Substitutions in an antibody Fv against a beetle fatty acid-binding protein-like target

The target is a fatty acid-binding protein-like protein from Leptinotarsa decemlineata.

Target sequence: MVQISGRYQHVENVNFFELLKKTGATDEQASAGDKTRAIMTVALDGDRVRIKLEGFGEDIENHFVLGQESDEKLQKGIVSKTTVTKEGDTLKFVAKENGSETYSRLYKFTDSGLEVIMNLEGFEAKRIYKRL

Starting Fv, numbered sequentially along each chain: VH: EVQLVESGGGLVQPGGSLRLSCAASGFGFSNANAHWVRQATGKGLEWVSGINPFGYTNYPDSVKGRFTISRENAKNSLYLQMNSLRAGDTAVYYCARHDPKHKGLPLLLAVWGQGTTVTVSS VL: DIQMTQSPSTLSASVGDRVTITCRASQSISDELAWYQQKPGKAPKLLIYKASSLESGVPSRFSGSGSGTEFTLTISSLQPDDFATYYCKQLITARTFGQGTKVEIK

Predicted complex (target, then binder):
Amino acid sequence: MVQISGRYQHVENVNFFELLKKTGATDEQASAGDKTRAIMTVALDGDRVRIKLEGFGEDIENHFVLGQESDEKLQKGIVSKTTVTKEGDTLKFVAKENGSETYSRLYKFTDSGLEVIMNLEGFEAKRIYKRL
Amino acid sequence: EVQLVESGGGLVQPGGSLRLSCAASGFGFSNANAHWVRQATGKGLEWVSGINPFGYTNYPDSVKGRFTISRENAKNSLYLQMNSLRAGDTAVYYCARHDPKHKGLPLLLAVWGQGTTVTVSS
Amino acid sequence: DIQMTQSPSTLSASVGDRVTITCRASQSISDELAWYQQKPGKAPKLLIYKASSLESGVPSRFSGSGSGTEFTLTISSLQPDDFATYYCKQLITARTFGQGTKVEIK
């Protein structure tokens, strides 16, 4: 079982440029987003999860209680209704509207780092972080 | 069932400003691509703005710098601030959004409001 | 920008006719195309997405086909409710609709 709490440096993306384009970003916006390197700090304490993201736009910090829906802050003042669950070394984030899943992502933790796997209705992208 | 209702249209002089609102009922604008589309009388549909789940916004050259899309997710509302209005901006303005039931099609304009009319006249 | 060209601009037809509307993209858009119906004074209504998938509640007399740069909307037997204007839109970017095809009573 790997240590989930830690600091993680973003190092690589898979299909993130394409995900941004698919949701309407311009080539310039998608390129800038794909090149941005961020630091993520994760603190897991019992059923409480704190996630801080720095260097990807404005710095954002979110607090979750596993299994409970909460307001997740996103860039530019956007807020999502998000539930986080934990299975082994994986955190799953699910947003729902009218009972239907609209967005999900997985945080998979390993000894070497963190993969954030995003799924937009069948299209998968990854943001890959190295453990600091 | 999702419904979108636009408001804020009206008569305005050239050079004036107007703010359109779109209120959602059912599921709102969280995690959604949302858009404004306009149609002048007897003319086709023209996309004039969009905002994606990541907060990226886009505009055609005809309105860039004059129009600003925004949203308030807590109020399930989308907005279009229109400045420096011209006669050519006269149209019915619709808000529209994708529906997640159409998997992998975030830019599909699946749900539309009824429209609000903007008239720019001297 | 991807340009979408519809033909014809106007089409006169009678109830019962088979109606075909074409949409051409300036570059390949794979199957990323939607068709909309609009009646006077009303918002557009989604008919077909992903070139050929029929939206829920749309009558089976409507069908779509094509991929790449050439796409077709077909109404197999025109009904009185089908006199309207039809638009295509590419789904690669947010931007472009076709200019529309008005289907009028003959």

Every structure, and every gain, loss or tie described here, is a computed estimate rather than a measurement.

(1) Heavy G26L + N31S + G55S with light E32P ranks level with the starting Fv, which remains the parent. In CDR-H1, heavy Ser31 trades the asparagine's hydrogen bond to target Ser80 for bonds to target Thr102 and contact with Tyr103. The heavy Leu26 backbone bonds to target Asn98, but heavy Phe27 loses contact with target Glu97 and Asn98. Heavy Ser55 keeps the backbone bond to target Lys76, and light Pro32 makes no lasting contact. Gains and losses appear to cancel.

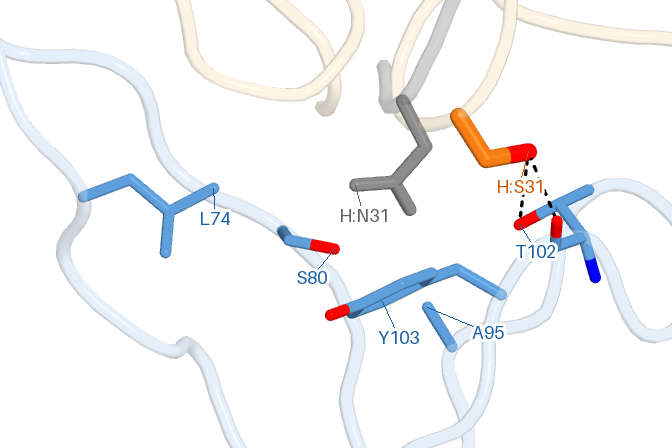
Heavy N31S near target Ser80, Thr102 and Tyr103, with the old side chain gray, the new one orange and target residues blue. Here and below, any dashes link polar atoms that lie close in one sampled model; the description keeps to bonds found in a majority of the models.

(2) Heavy G26L + T57I leaves the ranking essentially unchanged, and the parent stays. Heavy Leu26 finds no stable partner. Position 57, in CDR-H2, bonds to target Gln29 through its backbone, so isoleucine serves as threonine does. Hydrogen bonds from CDR-H3 to target Glu121 are lost without evident cost.

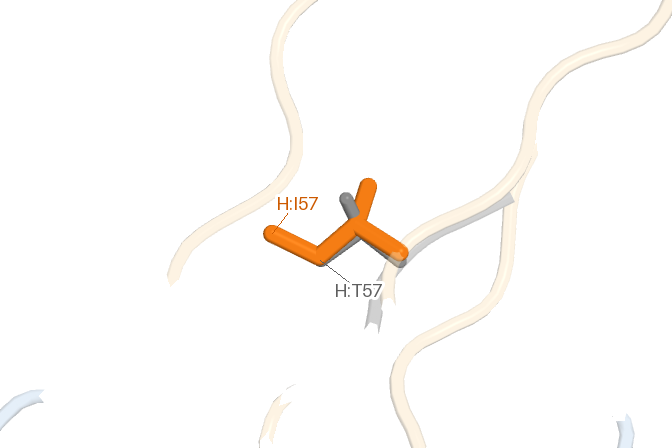
Heavy T57I, with no target residue near enough to be drawn.

(3) Heavy G28L + P53T + Y56F + L107F ranks far lower and is discarded. In the parent, heavy Tyr56 lies against target Leu20, Ala25 and Gln29, and heavy Leu107 against target Thr23 and Gly24, while heavy Gly28 and Pro53 only graze the surface. The new complex cannot be modelled reliably, so contacts cannot show which substitution is responsible.

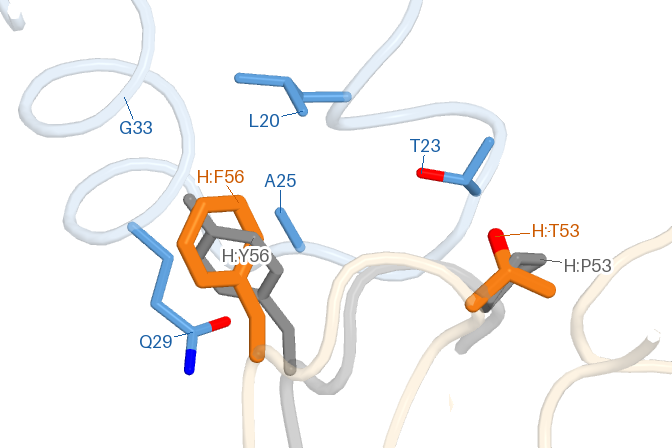
Heavy Y56F and P53T with target Leu20, Thr23, Ala25 and Gln29.

(4) Heavy Y56I + T57E outperforms the parent in silico and replaces it. The smaller heavy Ile56 gives up target Leu20 but still rests on Ala25 and Gln29. Heavy Glu57 retains the backbone bond to target Gln29 and adds a salt bridge to Lys76. This charge pair is a plausible source of the gain, although neither substitution is tested alone.

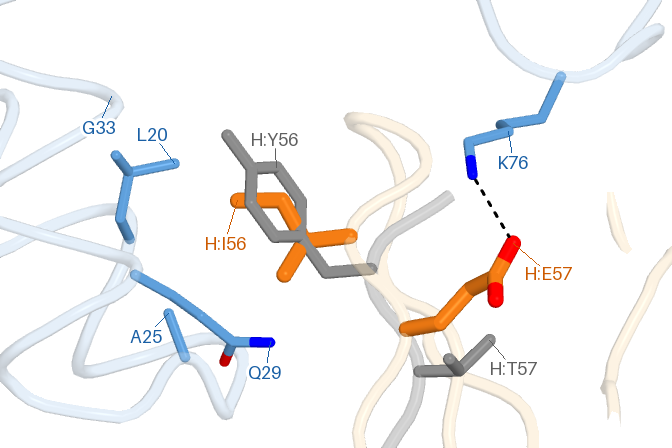
Heavy Y56I and T57E with target Leu20, Ala25, Gln29 and Lys76.

(5) With heavy S30T and light I92Q, the ranking holds steady and the parent is retained. Heavy Thr30 preserves the serine's hydrogen bond to the target Val79 backbone and, being a methyl group larger, also leans on Val79 and Ser80. Light Gln92, in CDR-L3, loses a marginal contact with target Lys21.

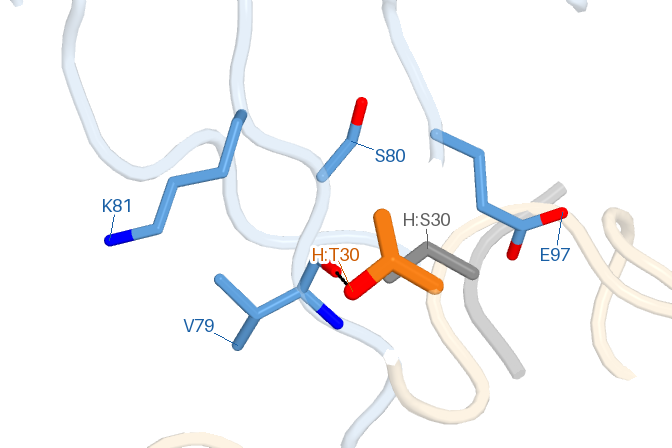
Heavy S30T with target Val79, Ser80, Lys81 and Glu97.

(6) Heavy L107N underperforms in silico and is not kept. The CDR-H3 leucine covers target Thr23 and Gly24, where a helix gives way to a loop, whereas asparagine merely brushes Gly24. The polar amide probably sacrifices nonpolar packing without finding a hydrogen bond in return.

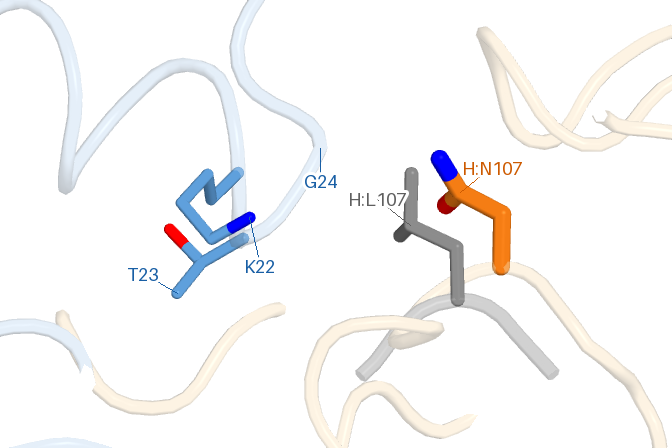
Heavy L107N with target Lys22, Thr23 and Gly24.

(7) Heavy L105F is neutral, so the parent stands. Leucine and phenylalanine alike make only glancing contact with target Glu121, suggesting that this CDR-H3 side chain contributes little to the interface.

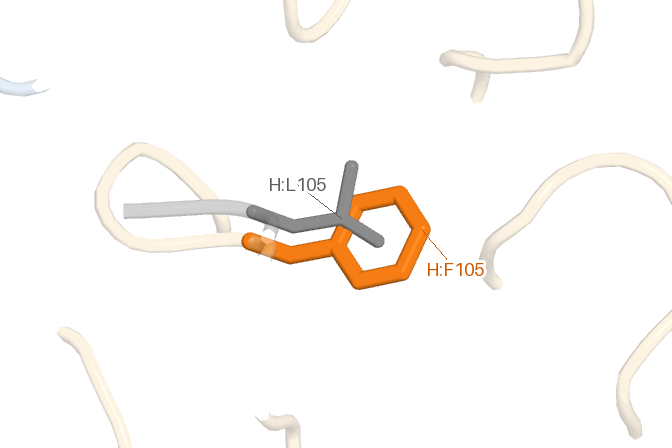
Heavy L105F, for which no target residue lies within drawing range.

(8) Heavy N52D + E57N ranks lower and is set aside. Heavy Asp52 keeps the asparagine's hydrogen bond and packing with target Thr23. Heavy Asn57 still bonds to target Gln29 but forfeits the salt bridge to Lys76, which instead bonds to the heavy Gly55 backbone. The result fits a useful role for that bridge, though a new charge beside target Thr23 may also be costly.

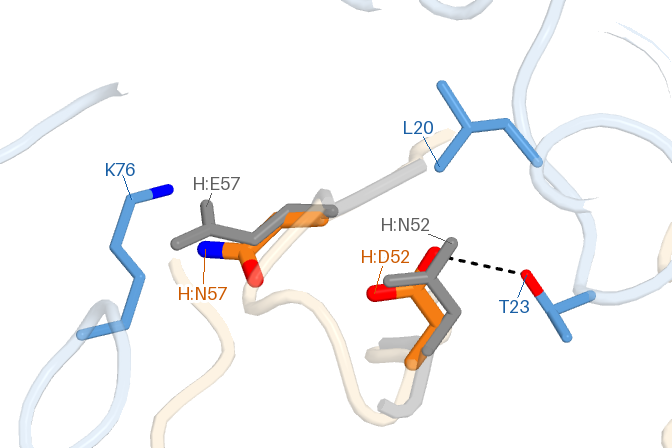
Heavy N52D and E57N with target Leu20, Thr23 and Lys76.

(9) Heavy N33Y underperforms by a wide margin in silico and is dropped. In CDR-H1, heavy Asn33 sits against target Thr23 and hydrogen-bonds to its backbone. Tyrosine reaches target Leu120 but loses that bond, and although heavy Asn52 gains one, heavy Phe54 parts from target Leu20 and heavy Pro106 from target Thr23. The ring is probably too bulky and displaces neighboring loops.

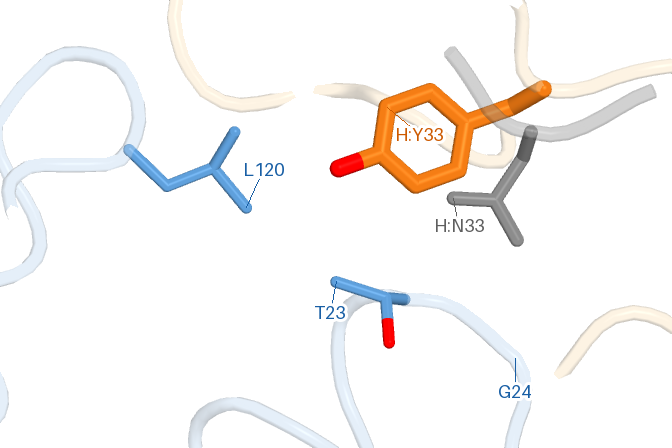
Heavy N33Y with target Thr23, Gly24 and Leu120.

(10) Heavy P106L ranks higher and becomes the parent. The CDR-H3 proline lies against target Lys22 and Thr23, while leucine extends to Leu120 and Glu121. Heavy Asn31 also gains a hydrogen bond to target Thr102. Nonpolar contact with target Leu120 is a likely benefit, and removing the proline ring may also let the loop adjust.

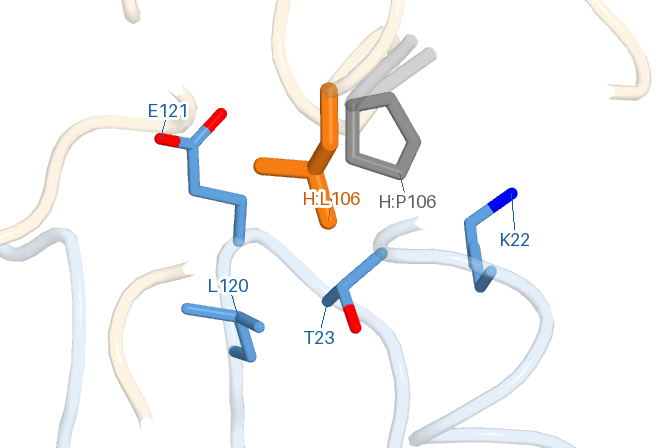
Heavy P106L with target Lys22, Thr23, Leu120 and Glu121.

(11) The combination heavy I56V + N58G ranks below the parent and goes no further. Heavy Val56 touches target Ala25 and Gln29 as isoleucine does. Heavy Gly58, lacking a side chain, loses the asparagine's hydrogen bonds to target Gln29 and the Gly24 backbone, and heavy Pro100 leaves target Thr102. The missing amide is the likelier cause, though it is not isolated, and a new backbone bond from heavy Gly26 to target Asn98 does not compensate.

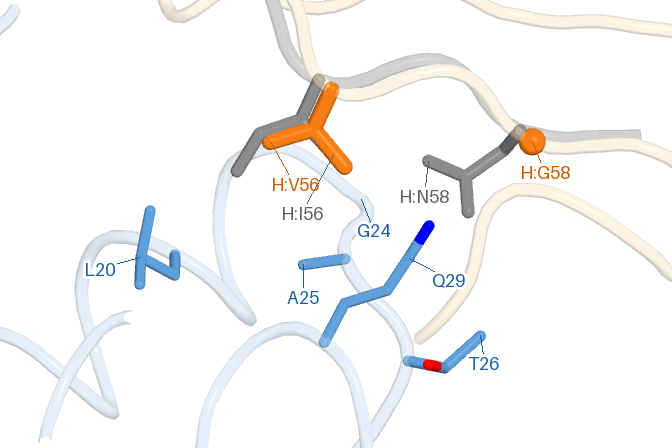
Heavy I56V and N58G with target Gly24, Ala25 and Gln29.

(12) Heavy P53L outperforms in silico and is carried forward. Proline at this CDR-H2 position contacts target Thr23 and Leu120, whereas leucine spans the strand residues Tyr103 and Leu120. Heavy Leu106 also settles against target Lys22. The longer nonpolar side chain appears to fill this hydrophobic patch more completely.

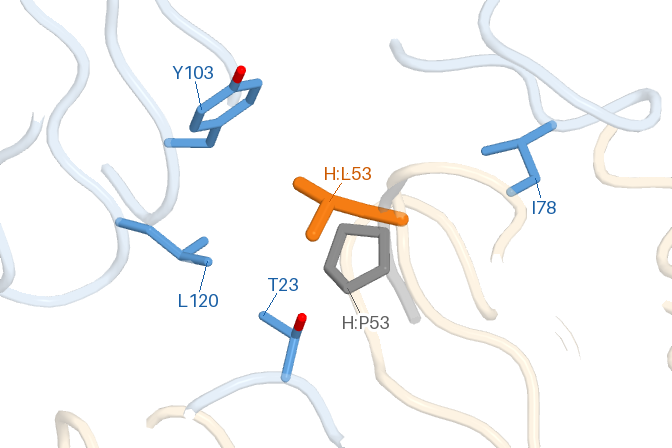
Heavy P53L with target Thr23, Ile78, Tyr103 and Leu120.

(13) Heavy F27R + N31V + H98R + L105F ranks higher, and all four substitutions enter the parent. Heavy Arg98 turns the histidine's hydrogen bond with target Glu121 into a salt bridge. Heavy Arg27 keeps contact with target Glu97 but not Asn98. Heavy Val31 sheds hydrogen bonds to target Glu97 and Thr102 while staying against Tyr103, and heavy Phe54 now reaches target Phe16. Heavy Phe105 has no persistent contact, consistent with its neutrality in design 7. Better charge pairing and hydrophobic fit may both contribute, but their shares cannot be separated.

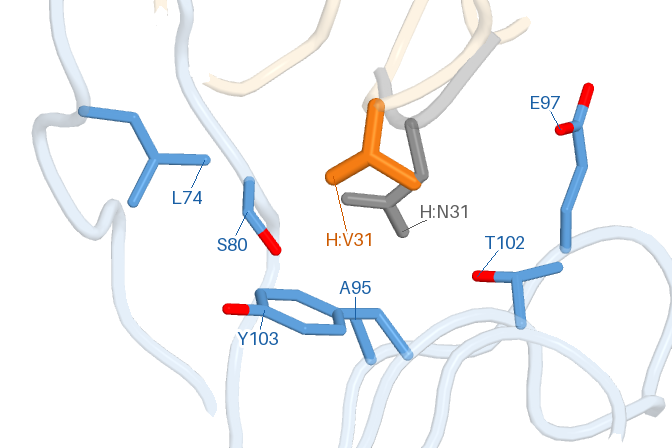
Heavy N31V with target Ser80, Glu97, Thr102 and Tyr103.

(14) Heavy F54R ranks much lower, leaving the parent in place. The CDR-H2 phenylalanine nestles among target Phe16, Leu19, Leu20 and Met118, a pocket that arginine only skims. Heavy Arg27, Val31 and Ile56 also lose contacts. A charged group is presumably ill suited to these nonpolar walls, and the disturbance spreads across the interface.

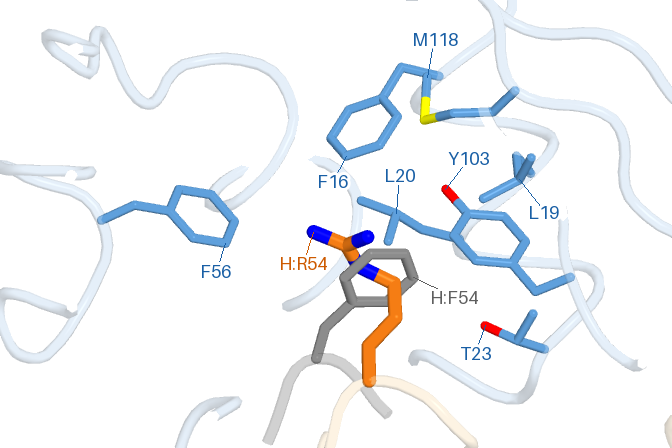
Heavy F54R with target Phe16, Leu19, Leu20 and Met118.

(15) Heavy H102R + K103R + L107T with light E32D underperforms sharply in silico and is not adopted. Heavy Arg102 stays peripheral, and light Asp32 has no stable contact. Heavy Arg103 exchanges the lysine's contact with target Glu121 for a hydrogen bond to the Glu101 backbone. Heavy Thr107 loses the leucine's hold on target Thr23 and Gly24, and heavy Arg27 leaves target Glu97, while a few contacts form elsewhere at target Thr23 and Glu121. The loss at heavy 107 echoes design 6 but may not explain the whole drop.

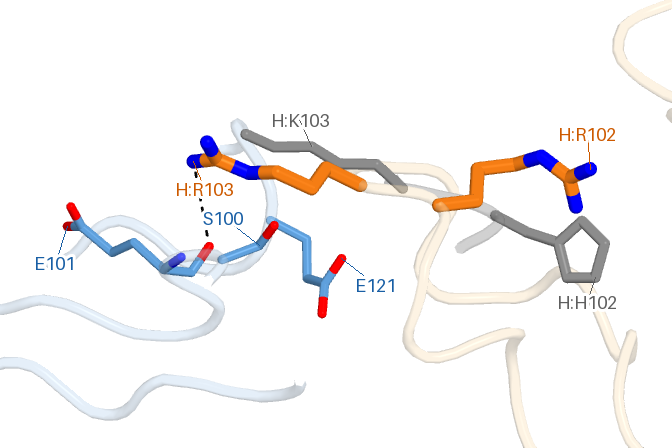
Heavy K103R and H102R with target Ser100, Glu101 and Glu121.

The best design overall is design 13, which ranks far above the starting Fv and has a confidently predicted interface. It carries heavy F27R + N31V + P53L + Y56I + T57E + H98R + L105F + P106L, with the light chain unchanged.

Final sequence: VH: EVQLVESGGGLVQPGGSLRLSCAASGRGFSVANAHWVRQATGKGLEWVSGINLFGIENYPDSVKGRFTISRENAKNSLYLQMNSLRAGDTAVYYCARRDPKHKGFLLLLAVWGQGTTVTVSS VL: DIQMTQSPSTLSASVGDRVTITCRASQSISDELAWYQQKPGKAPKLLIYKASSLESGVPSRFSGSGSGTEFTLTISSLQPDDFATYYCKQLITARTFGQGTKVEIK

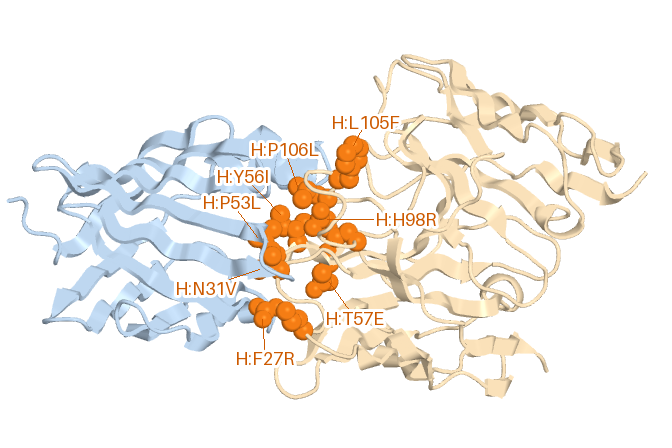
The final complex, with the target pale blue, the Fv pale orange and side chains that differ from the start as orange spheres.

The predictions favor a heavy-chain interface with a nonpolar center. Heavy Phe54 occupies the pocket formed by target Phe16, Leu19, Leu20 and Met118. Leucines at heavy 53 and 106, each favorable as a single substitution, meet target Leu120, and heavy Leu107 covers target Thr23 and Gly24. Compact amides at heavy 33, 52 and 58 supply hydrogen bonds to target Thr23, Gly24 and Gln29. Around this center, the higher-ranking designs pair opposite charges: heavy Glu57 with target Lys76, heavy Arg97 with target Glu97, and heavy Arg98 with target Glu121, although none is tested alone.

The predictions disfavor arginine at heavy 54, a bulky ring at heavy 33 and a small polar residue at heavy 107. With less certainty, they also argue against removing the amide at heavy 58 or the acid at heavy 57.